# Reshaping a minibinder for a YecA family protein

A tryptophan flanked by charged residues sits in a loop of the target, a YecA family protein from Burkholderiales. Nearby helices mix hydrophobic and charged side chains. The binder is a helical miniprotein of 67 residues.

Target sequence: MASSFRPRSGGTRAVPPVSTPKPSDSAPLDEREIDALQDALDRVPAPLEPLDVSMIDGFLCGVLLQPQPVPEARWLPHITDADGRALPASFNASEVHELVRRRHAELNQAIAERDWFDPWVFEMHDEEGDEEDEASTGPDAVYPWVAGFATAQEFFPELMRFDAKVLTAPLALLYRHLDPDDLEDADELLVEIESLEPPVELADAVEELVRATLLLADISRPLRSAAPANPPRGHRPMRQR

Starting binder: SSAIYEELRRQILADLAASPGASPRRQQLLGMFQERIEFIEEFIEDPEQREAALAQLQRGYRDFRRR

The two are predicted to dock like this:
């Protein structure tokens, strides 16, 4: 099917000056867009249990680290319900899906290039005065991100099928933040966690999320040595007699 | 150990030794490159996968050094 369409500004108004347009998915979400995403998730009706934005971020990294690409249709339902149950037909998920797809694309590019990315981690201020909730402040504020990552492994288990010998070190940087009782058959992992120095401040824990993700990418998303399928080369014919 | 690993390790160590004048973010990224080459060399057992990972890291390191 040939579909030919030419955007025309019509013959009445001159075309505006050339701008440098970027595709809508080329920029990171700003704080307003992250807030809009959380607000939309808060409108997901019971009994569904949507991920919060920090859990979404860890979940997306967990999905992107699978050795075979996980189709969007397989992971997207988990955004609006941790177990992947369907949304009611009356719920308009288009804003949620658009914003999540942009973050997925951003994270995919960073992971593919082994470049730094900024995890969505947020400190919660308790009504304290007398004590702090460790999951709310300091290094433990990364817990929702790690919980989202672990959720991805529950539903997409192929990463966890790699040899424990190669997985243990990077997983320990993440799973140190989970309840040890939630770590199944994890004797080697628990030993590794105990050997690590605890992060001193939140920034150290956030750095460890990025480090672990990039180490896992070296295991599950290595660059293959295959040549490009069709390298674009203008061949200049030999000039000879 | 491969020739890519040995050369890359040498370059990273030299850059780390020179890094006190670099920004905190750049020092952090240098440390991450060091951690990654050692992880790849020690834990990726498949030689073809290991060589591909080292080649990718070498390209990424070359781009990092230009920035």
């Amino acid at each position: 099917m040939a579909s030919s369409f030419r955007p025309r500004s019509g013959g009445t108004r001159a075309v505006p000056p050339v701008s440098t347009p970027k595709p809508s998915d080329s920029a990171p979400l700003d704080e307003r867009e992250i807030d809009a995403l959380q607000d939309a998730l808060d409108r997901v009706p019971a009994p569904l249990e949507p991920l919060d934005v920090s859990m979404i971020d860890g979940f997306l990294c967990g999905v992107l680290l699978q050795p075979q690409p996980v189709p969007e249709a397989r992971w997207l339902p988990h955004i609006t319900d941790a177990d992947g149950r369907a949304l009611p037909a009356s719920f308009n998920a288009s804003e949620v899906h658009e914003l999540v797809r942009r973050r997925h694309a951003e994270l995919n590019q960073a992971i593919a290039e082994r470049d730094w990315f900024d995890p969505w981690v947020f400190e919660m201020h308790d009504e304290e005065g007398d004590e702090e909730d460790e999951a709310s402040t300091g290094p433990d504020a990364v817990y929702p991100w790690v919980a989202g990552f672990a959720t991805a492994q529950e539903f997409f288990p192929e990463l966890m099928r790699f040899d424990a010998k190669v997985l243990t070190a990077p997983l320990a940087l993440l799973y140190r933040h989970l309840d040890p009782d939630d770590l199944e058959d994890a004797d080697e992992l628990l030993v590794e966690i105990e050997s690590l120095e605890p992060p001193v401040e939140l920034a150290d824990a956030v750095e460890e999320l990025v480090r672990a993700t990039l180490l896992l990418a070296d295991i599950s998303r290595p660059l293959r040595s295959a040549a490009p399928a069709n390298p674009p080369r203008g061949h200049r014919p030999m000039r000879q007699r | 150990s491969s020739a890519i690993y040995e050369e890359l390790r040498r370059q990273i160590l030299a850059d780390l030794a020179a890094s006190p004048g670099a920004s905190p973010r750049r020092q952090q990224l240098l440390g991450m490159f060091q951690e990654r080459i050692e992880f790849i060399e020690e834990f990726i057992e498949d030689p073809e996968q290991r060589e591909a990972a080292l080649a990718q890291l070498q390209r990424g390191y070359r781009d990092f050094r230009r920035r």

Every structure here is a model, and every verdict on binding is a computed prediction, with nothing measured. Mutations are always in the binder, and each variant is built on the running best and compared with it. At first that is the starting design, which has no reliable pose on the target.

## E45K/E48Q

Problem: E45 lies in a binder loop and E48 in helix 3, neither with a known target partner. Is the E45K/E48Q variant worse at binding than the running best?

Solution: No, it is predicted to be about equivalent. Reversing one negative charge and removing another leaves the pose unresolved, and the starting design stays.

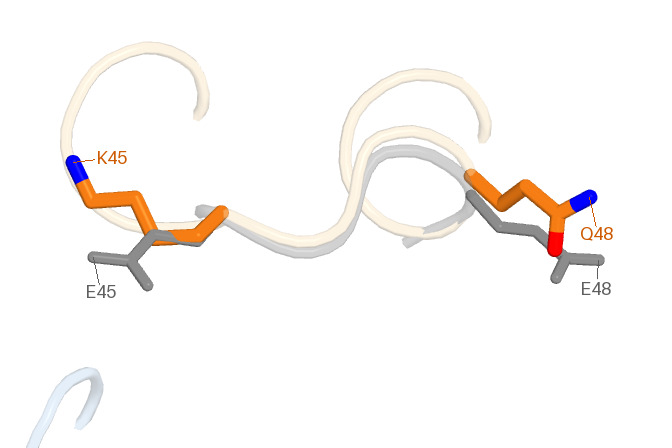
E45K/E48Q, old binder overlaid on the new pose, with old side chains gray, new ones orange and no target residue (blue elsewhere) near enough to draw. Only one of the repeated predictions is pictured each time, with dashes for its possible hydrogen bonds; only those that persist from model to model count as bonds in the text.

## E35R

Problem: E35, in binder helix 2, has no established contacts. If the binder carried E35R, would binding get stronger?

Solution: No, it is predicted to weaken. The charge reversal yields no dependable pose, so contacts cannot explain the loss.

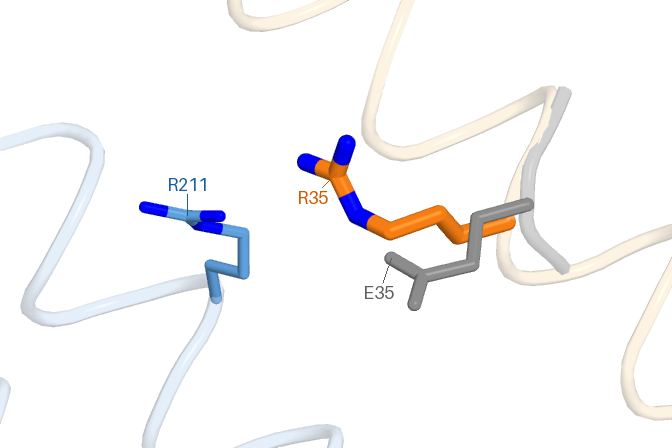
E35R with target R211, old binder overlaid on the new pose.

## F39L/I44E

Problem: F39 in helix 2 and I44 in the following loop have no assigned partners. Does the F39L/I44E variant bind more tightly?

Solution: No; predicted binding is weaker, and the pose remains uncertain. Both mutations reduce hydrophobic surface, but their effects cannot be separated.

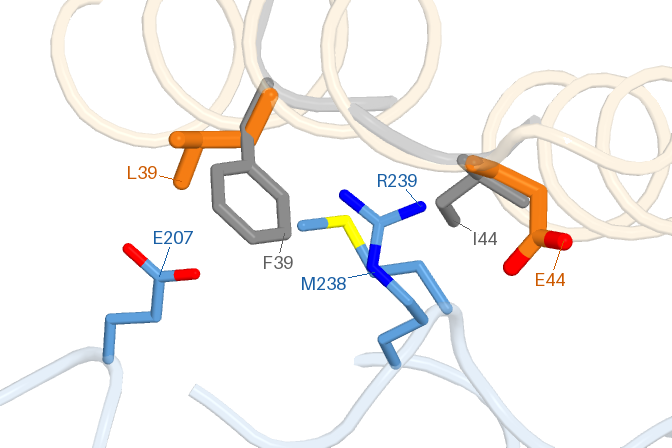
F39L/I44E with target E207, M238 and R239, old binder overlaid on the new pose.

## R36Y

Problem: What R36 in helix 2 touches is unknown. Describe how the R36Y variant binds compared with the running best.

Solution: It is predicted to bind more weakly. An aromatic ring replaces a flexible, positive side chain without settling the binder in place.

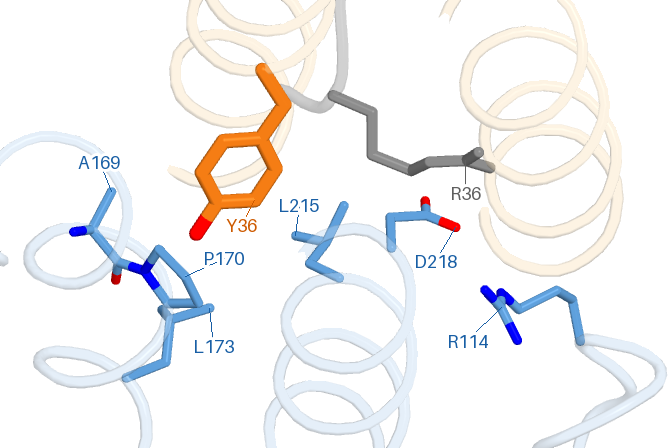
R36Y with target R114, P170, L173, L215 and D218.

## R36E

Problem: R36E gives the same unplaced arginine position a negative charge. Is this variant worse at binding?

Solution: Yes, it is predicted to be worse, again without a trustworthy pose. Since tyrosine also loses, arginine itself may offer something useful here.

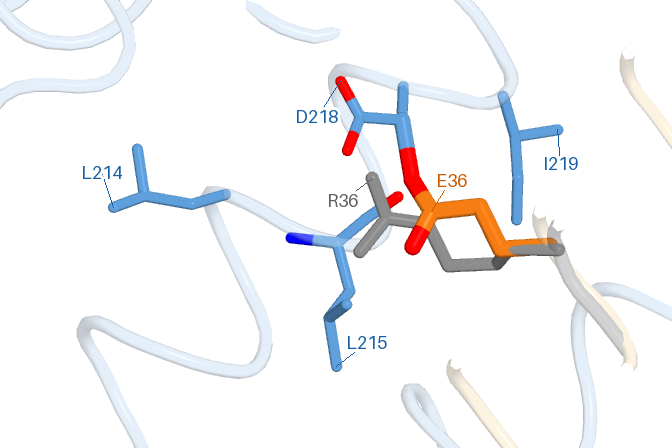
R36E with target L214, L215, D218 and I219, old binder overlaid on the new pose.

## R25M

Problem: R25, early in helix 2, has no defined partner. Would R25M strengthen binding?

Solution: No, binding is expected to weaken. Methionine keeps a long side chain but drops the charge, and the model is too uncertain to show why that matters.

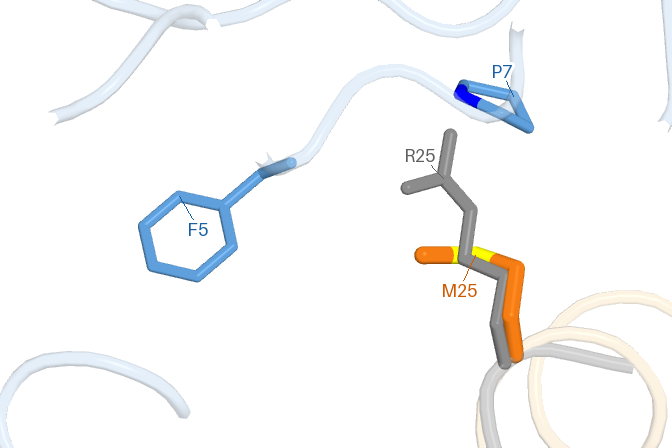
R25M with target F5 and P7, old binder overlaid on the new pose.

## E35R/Q49D

Problem: Neither E35 nor Q49, in helix 3, can be placed against the target. Does the E35R/Q49D variant bind more tightly?

Solution: No; computed binding is weaker, with no firm pose. E35R already loses alone, and adding the aspartate does not rescue it.

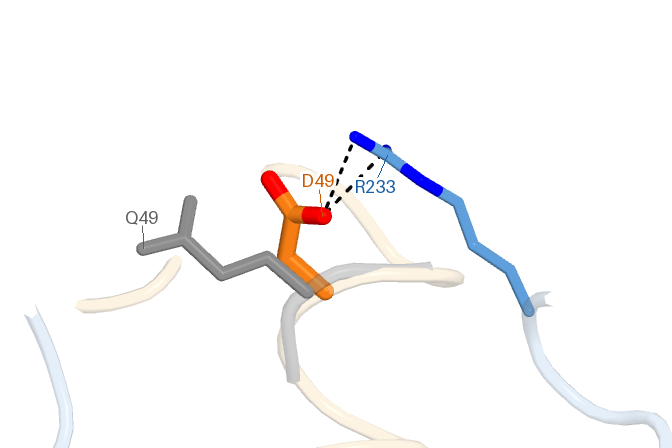
Q49D with target R233, old binder overlaid on the new pose.

## F39I

Problem: F39 has no known contacts, and F39I swaps its ring for a branched side chain. How does this variant compare with the running best?

Solution: It binds more weakly in the prediction. The pose is unclear, but the result suggests that hydrophobicity alone may not replace the ring.

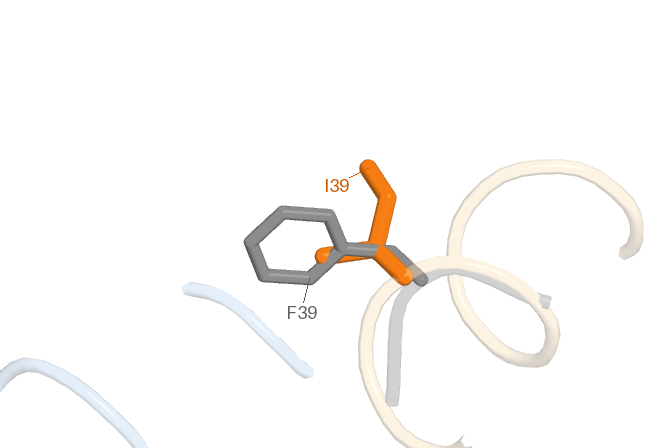
F39I, old binder overlaid on the new pose, with no target residue near enough to draw.

## E35V/R36K

Problem: E35 and R36 are helix 2 neighbors without established partners. Is the E35V/R36K variant worse at binding?

Solution: Yes, it is modeled as worse and has no settled pose. Lysine preserves the positive charge at 36, but the accompanying valine prevents judging it alone.

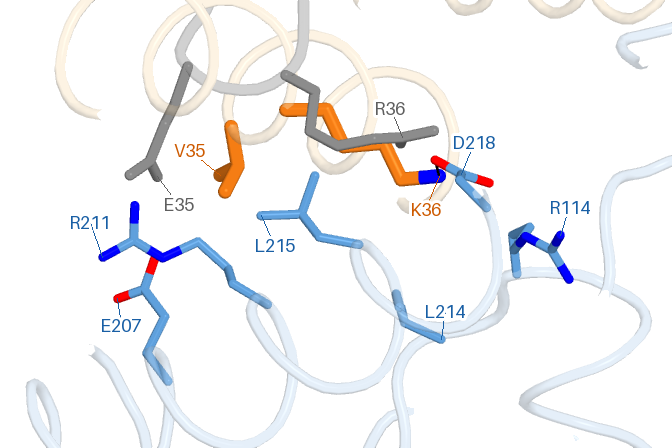
E35V/R36K with target R114, R211, L214, L215 and D218.

## Q28E/E35R

Problem: Q28, like E35, lies in helix 2 with its contacts undetermined. Would Q28E/E35R make binding stronger?

Solution: No, predicted binding weakens, and no reliable pose emerges. Because E35R loses by itself, this says little about Q28E.

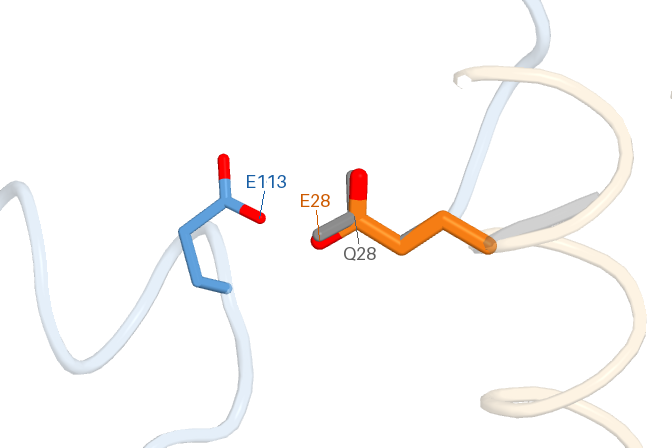
Q28E with target E113, old binder overlaid on the new pose.

## R59L

Problem: R59 in helix 3 has no identified partner. Does the R59L variant bind more tightly?

Solution: No, predicted binding is essentially unchanged. L59 makes no lasting contact with the target, which may explain the indifference. The mutation is not kept.

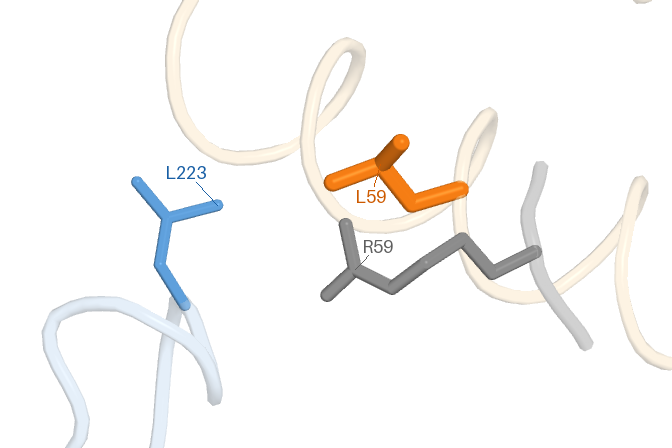
R59L with target L223.

## F39A/Q56E

Problem: F39 and helix 3 residue Q56 have no assignable contacts. Describe how the F39A/Q56E variant binds relative to the running best.

Solution: It is expected to bind more weakly, and its placement is doubtful. Removing the ring fits the earlier losses at 39, though the new negative charge could also contribute.

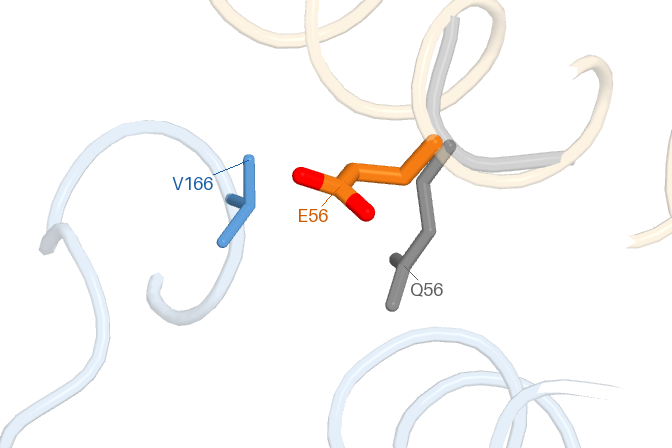
Q56E with target V166, old binder overlaid on the new pose.

## E35Q/F64L

Problem: E35 and F64, late in helix 3, have no known partners. Is the E35Q/F64L variant worse at binding?

Solution: No, it is predicted to be far better, and it becomes the running best. The binder now has a defined pose, with Q35 resting against target R211 and L215, while L64 makes no consistent contact.

Glutamine is neutral, polar and long enough to lie along both target side chains. Arginine at 35 could be repelled by target R211, and valine is shorter and nonpolar. This is only inference, since neither mutation is tested alone and F64L might act through the binder's own packing.

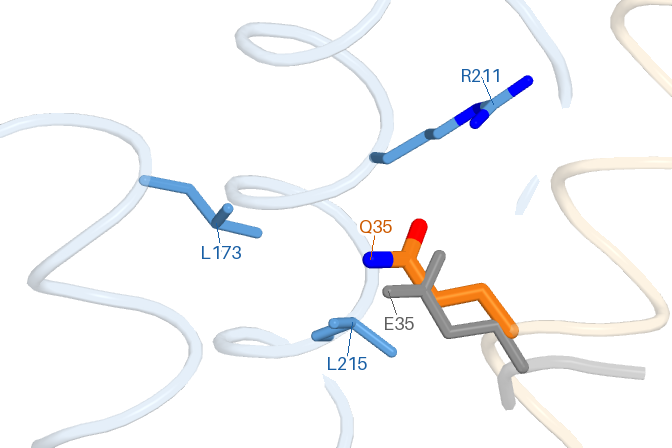
E35Q with target L173, R211 and L215.

## A52R/Q56R

Problem: In helix 3, A52 lies against target L223 and R224. Q56 hydrogen-bonds to the backbone of target A112 and E113 and leans on target R114 and L223. Would A52R/Q56R strengthen binding?

Solution: No, it is predicted to weaken greatly, and the defined pose is lost. Two bulky positive side chains beside target R114 and R224 plausibly bring crowding and repulsion, though either could be responsible. E35Q/F64L remains the running best.

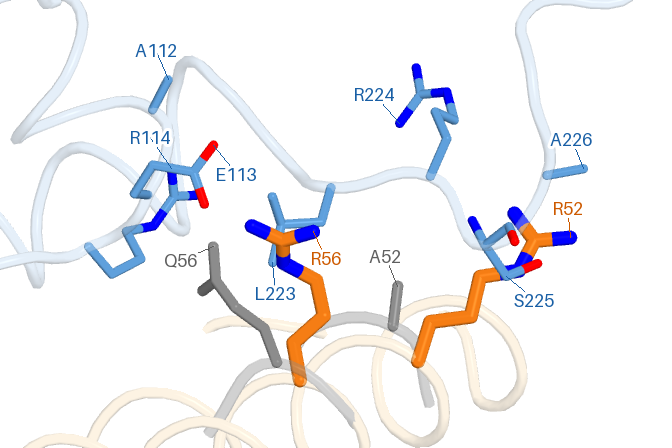
A52R/Q56R laid onto the earlier design's pose, with target A112, E113, R114, L223 and R224.

## A53F

Problem: A53 in helix 3 only grazes target D218 and L223. Does the A53F variant bind more tightly?

Solution: Yes, it is predicted to bind more tightly, and A53F joins E35Q/F64L in the running best. F53 packs against both target residues, probably filling space that alanine leaves empty.

Other contacts adjust too. Binder M32 gains target R211 and L215, and binder F39 gains target D218. Binder R36 loses target L215, and binder I44 loses target D218.

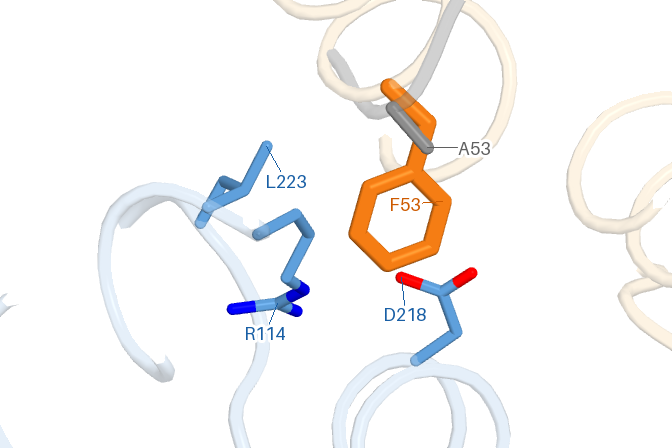
A53F with target R114, D218 and L223.

## G60Q

Problem: G60 in helix 3 has no persistent target contact. How does the G60Q variant bind compared with the running best?

Solution: It is predicted to bind far more weakly and is dropped. Q60 hydrogen-bonds to the backbone of target E113 and touches target R114, but the pose shifts. Binder F39 gains target V166, and binder R67 forms a salt bridge with target D115.

Meanwhile, binder Q28 loses its hydrogen bond to target W116, binder F39 leaves target D218, and binder Q49 leaves target P222. Glycine probably allows a close approach that glutamine obstructs, so new contacts come at the expense of the overall fit.

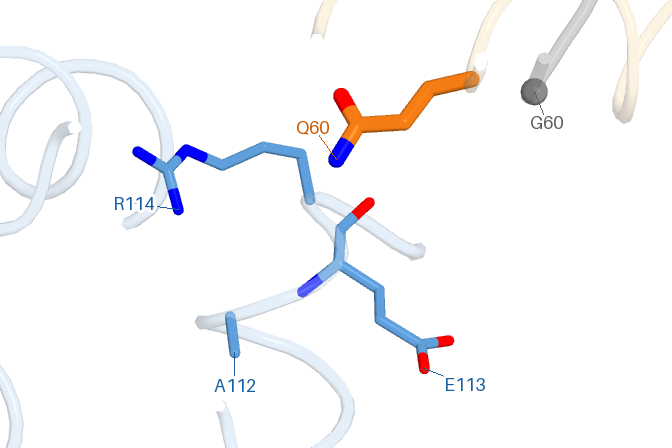
G60Q with target A112, E113 and R114.

## F43S/A52P

Problem: F43, at the end of helix 2, rests on target V166, and A52 on target L223. Is the F43S/A52P variant worse at binding?

Solution: Yes, it is predicted to be worse and is not kept. S43 only brushes target K165 and A169, and P52 holds no stable contact.

The pose moves, bringing binder L29 to target D115 and binder F53 to target V166 and I219. Binder R36, F39 and Q49 lose target R114, D218 and P222, respectively. Serine removes hydrophobic bulk and proline may distort helix 3, so either could drive the loss.

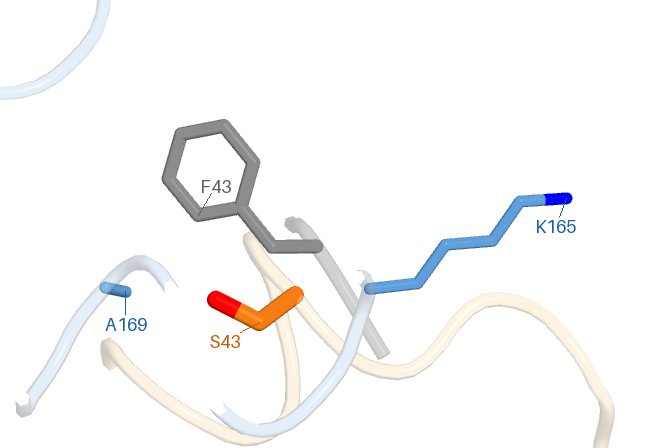
F43S with target K165 and A169, old binder overlaid on the new pose.

## Q56H

Problem: Q56 hydrogen-bonds to the backbone of target A112 and sits against target R114 and L223. Would Q56H make binding stronger?

Solution: No, predicted binding falls sharply, and the pose becomes unreliable. Histidine can form hydrogen bonds, but its rigid ring probably cannot match glutamine's reach and angle. The variants with arginine or glutamate here also lose, although each carries a second mutation.

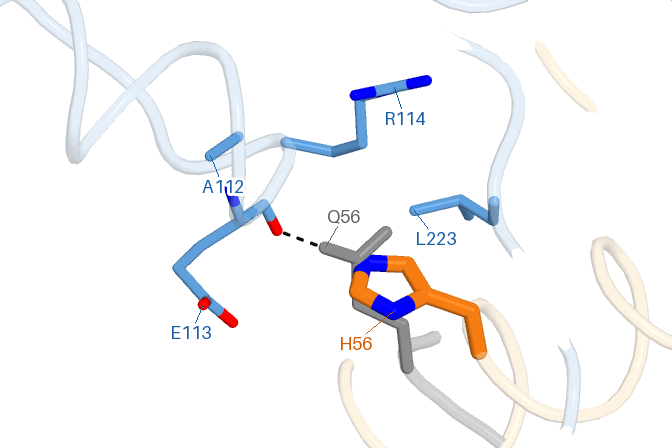
Q56H with target A112, E113, R114 and L223.

## The design with E35Q/A53F/F64L

The overall best carries E35Q/A53F/F64L. It is predicted to bind far better than the start, with a confidently modeled interface.

Final binder: SSAIYEELRRQILADLAASPGASPRRQQLLGMFQQRIEFIEEFIEDPEQREAFLAQLQRGYRDLRRR

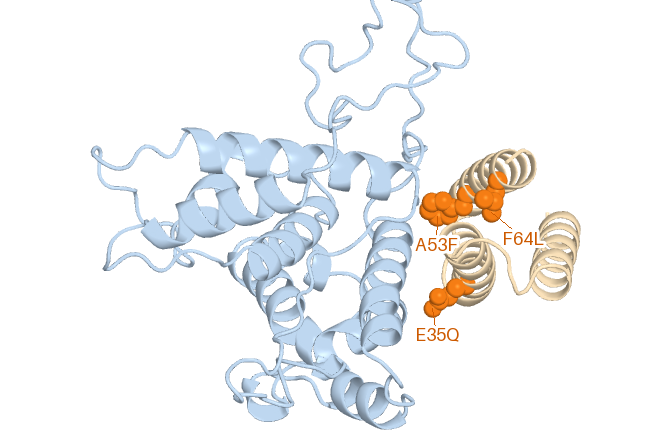
The final complex, with the target pale blue, the binder pale orange and side chains that differ from the start as orange spheres.

## What the target wants

The predictions favor a binder whose helix 2 covers target W116 and the hydrophobic patch around target L215. Binder R25, Q28, L29 and M32 surround the tryptophan. R25 also forms a salt bridge with target D118, and Q28 hydrogen-bonds to target W116 and E207. Binder M32 and the neutral Q35 lie against target R211 and L215.

Further along, binder R36 pairs with target D218 despite the like charge of nearby target R114. The favored side chains at 39 and 43 are aromatic, with F39 covering target P170, L215, D218 and I219, and F43 covering target V166. Support for these helix 2 choices comes from the final model and from variants that mostly lack reliable poses or combine mutations.

On helix 3, the predictions favor a small residue at 52 and a large ring at 53, both against target L223. Glutamines at 49 and 56 reach the backbone of target L223 and A112, respectively, and glycine at 60 seems to leave needed room.

The models argue against arginine at 35, replacing R25, R36, F39 or Q56, putting arginines at both 52 and 56, and combining serine at 43 with proline at 52. They also discourage glutamine at 60, where an added hydrogen bond comes with a displaced interface.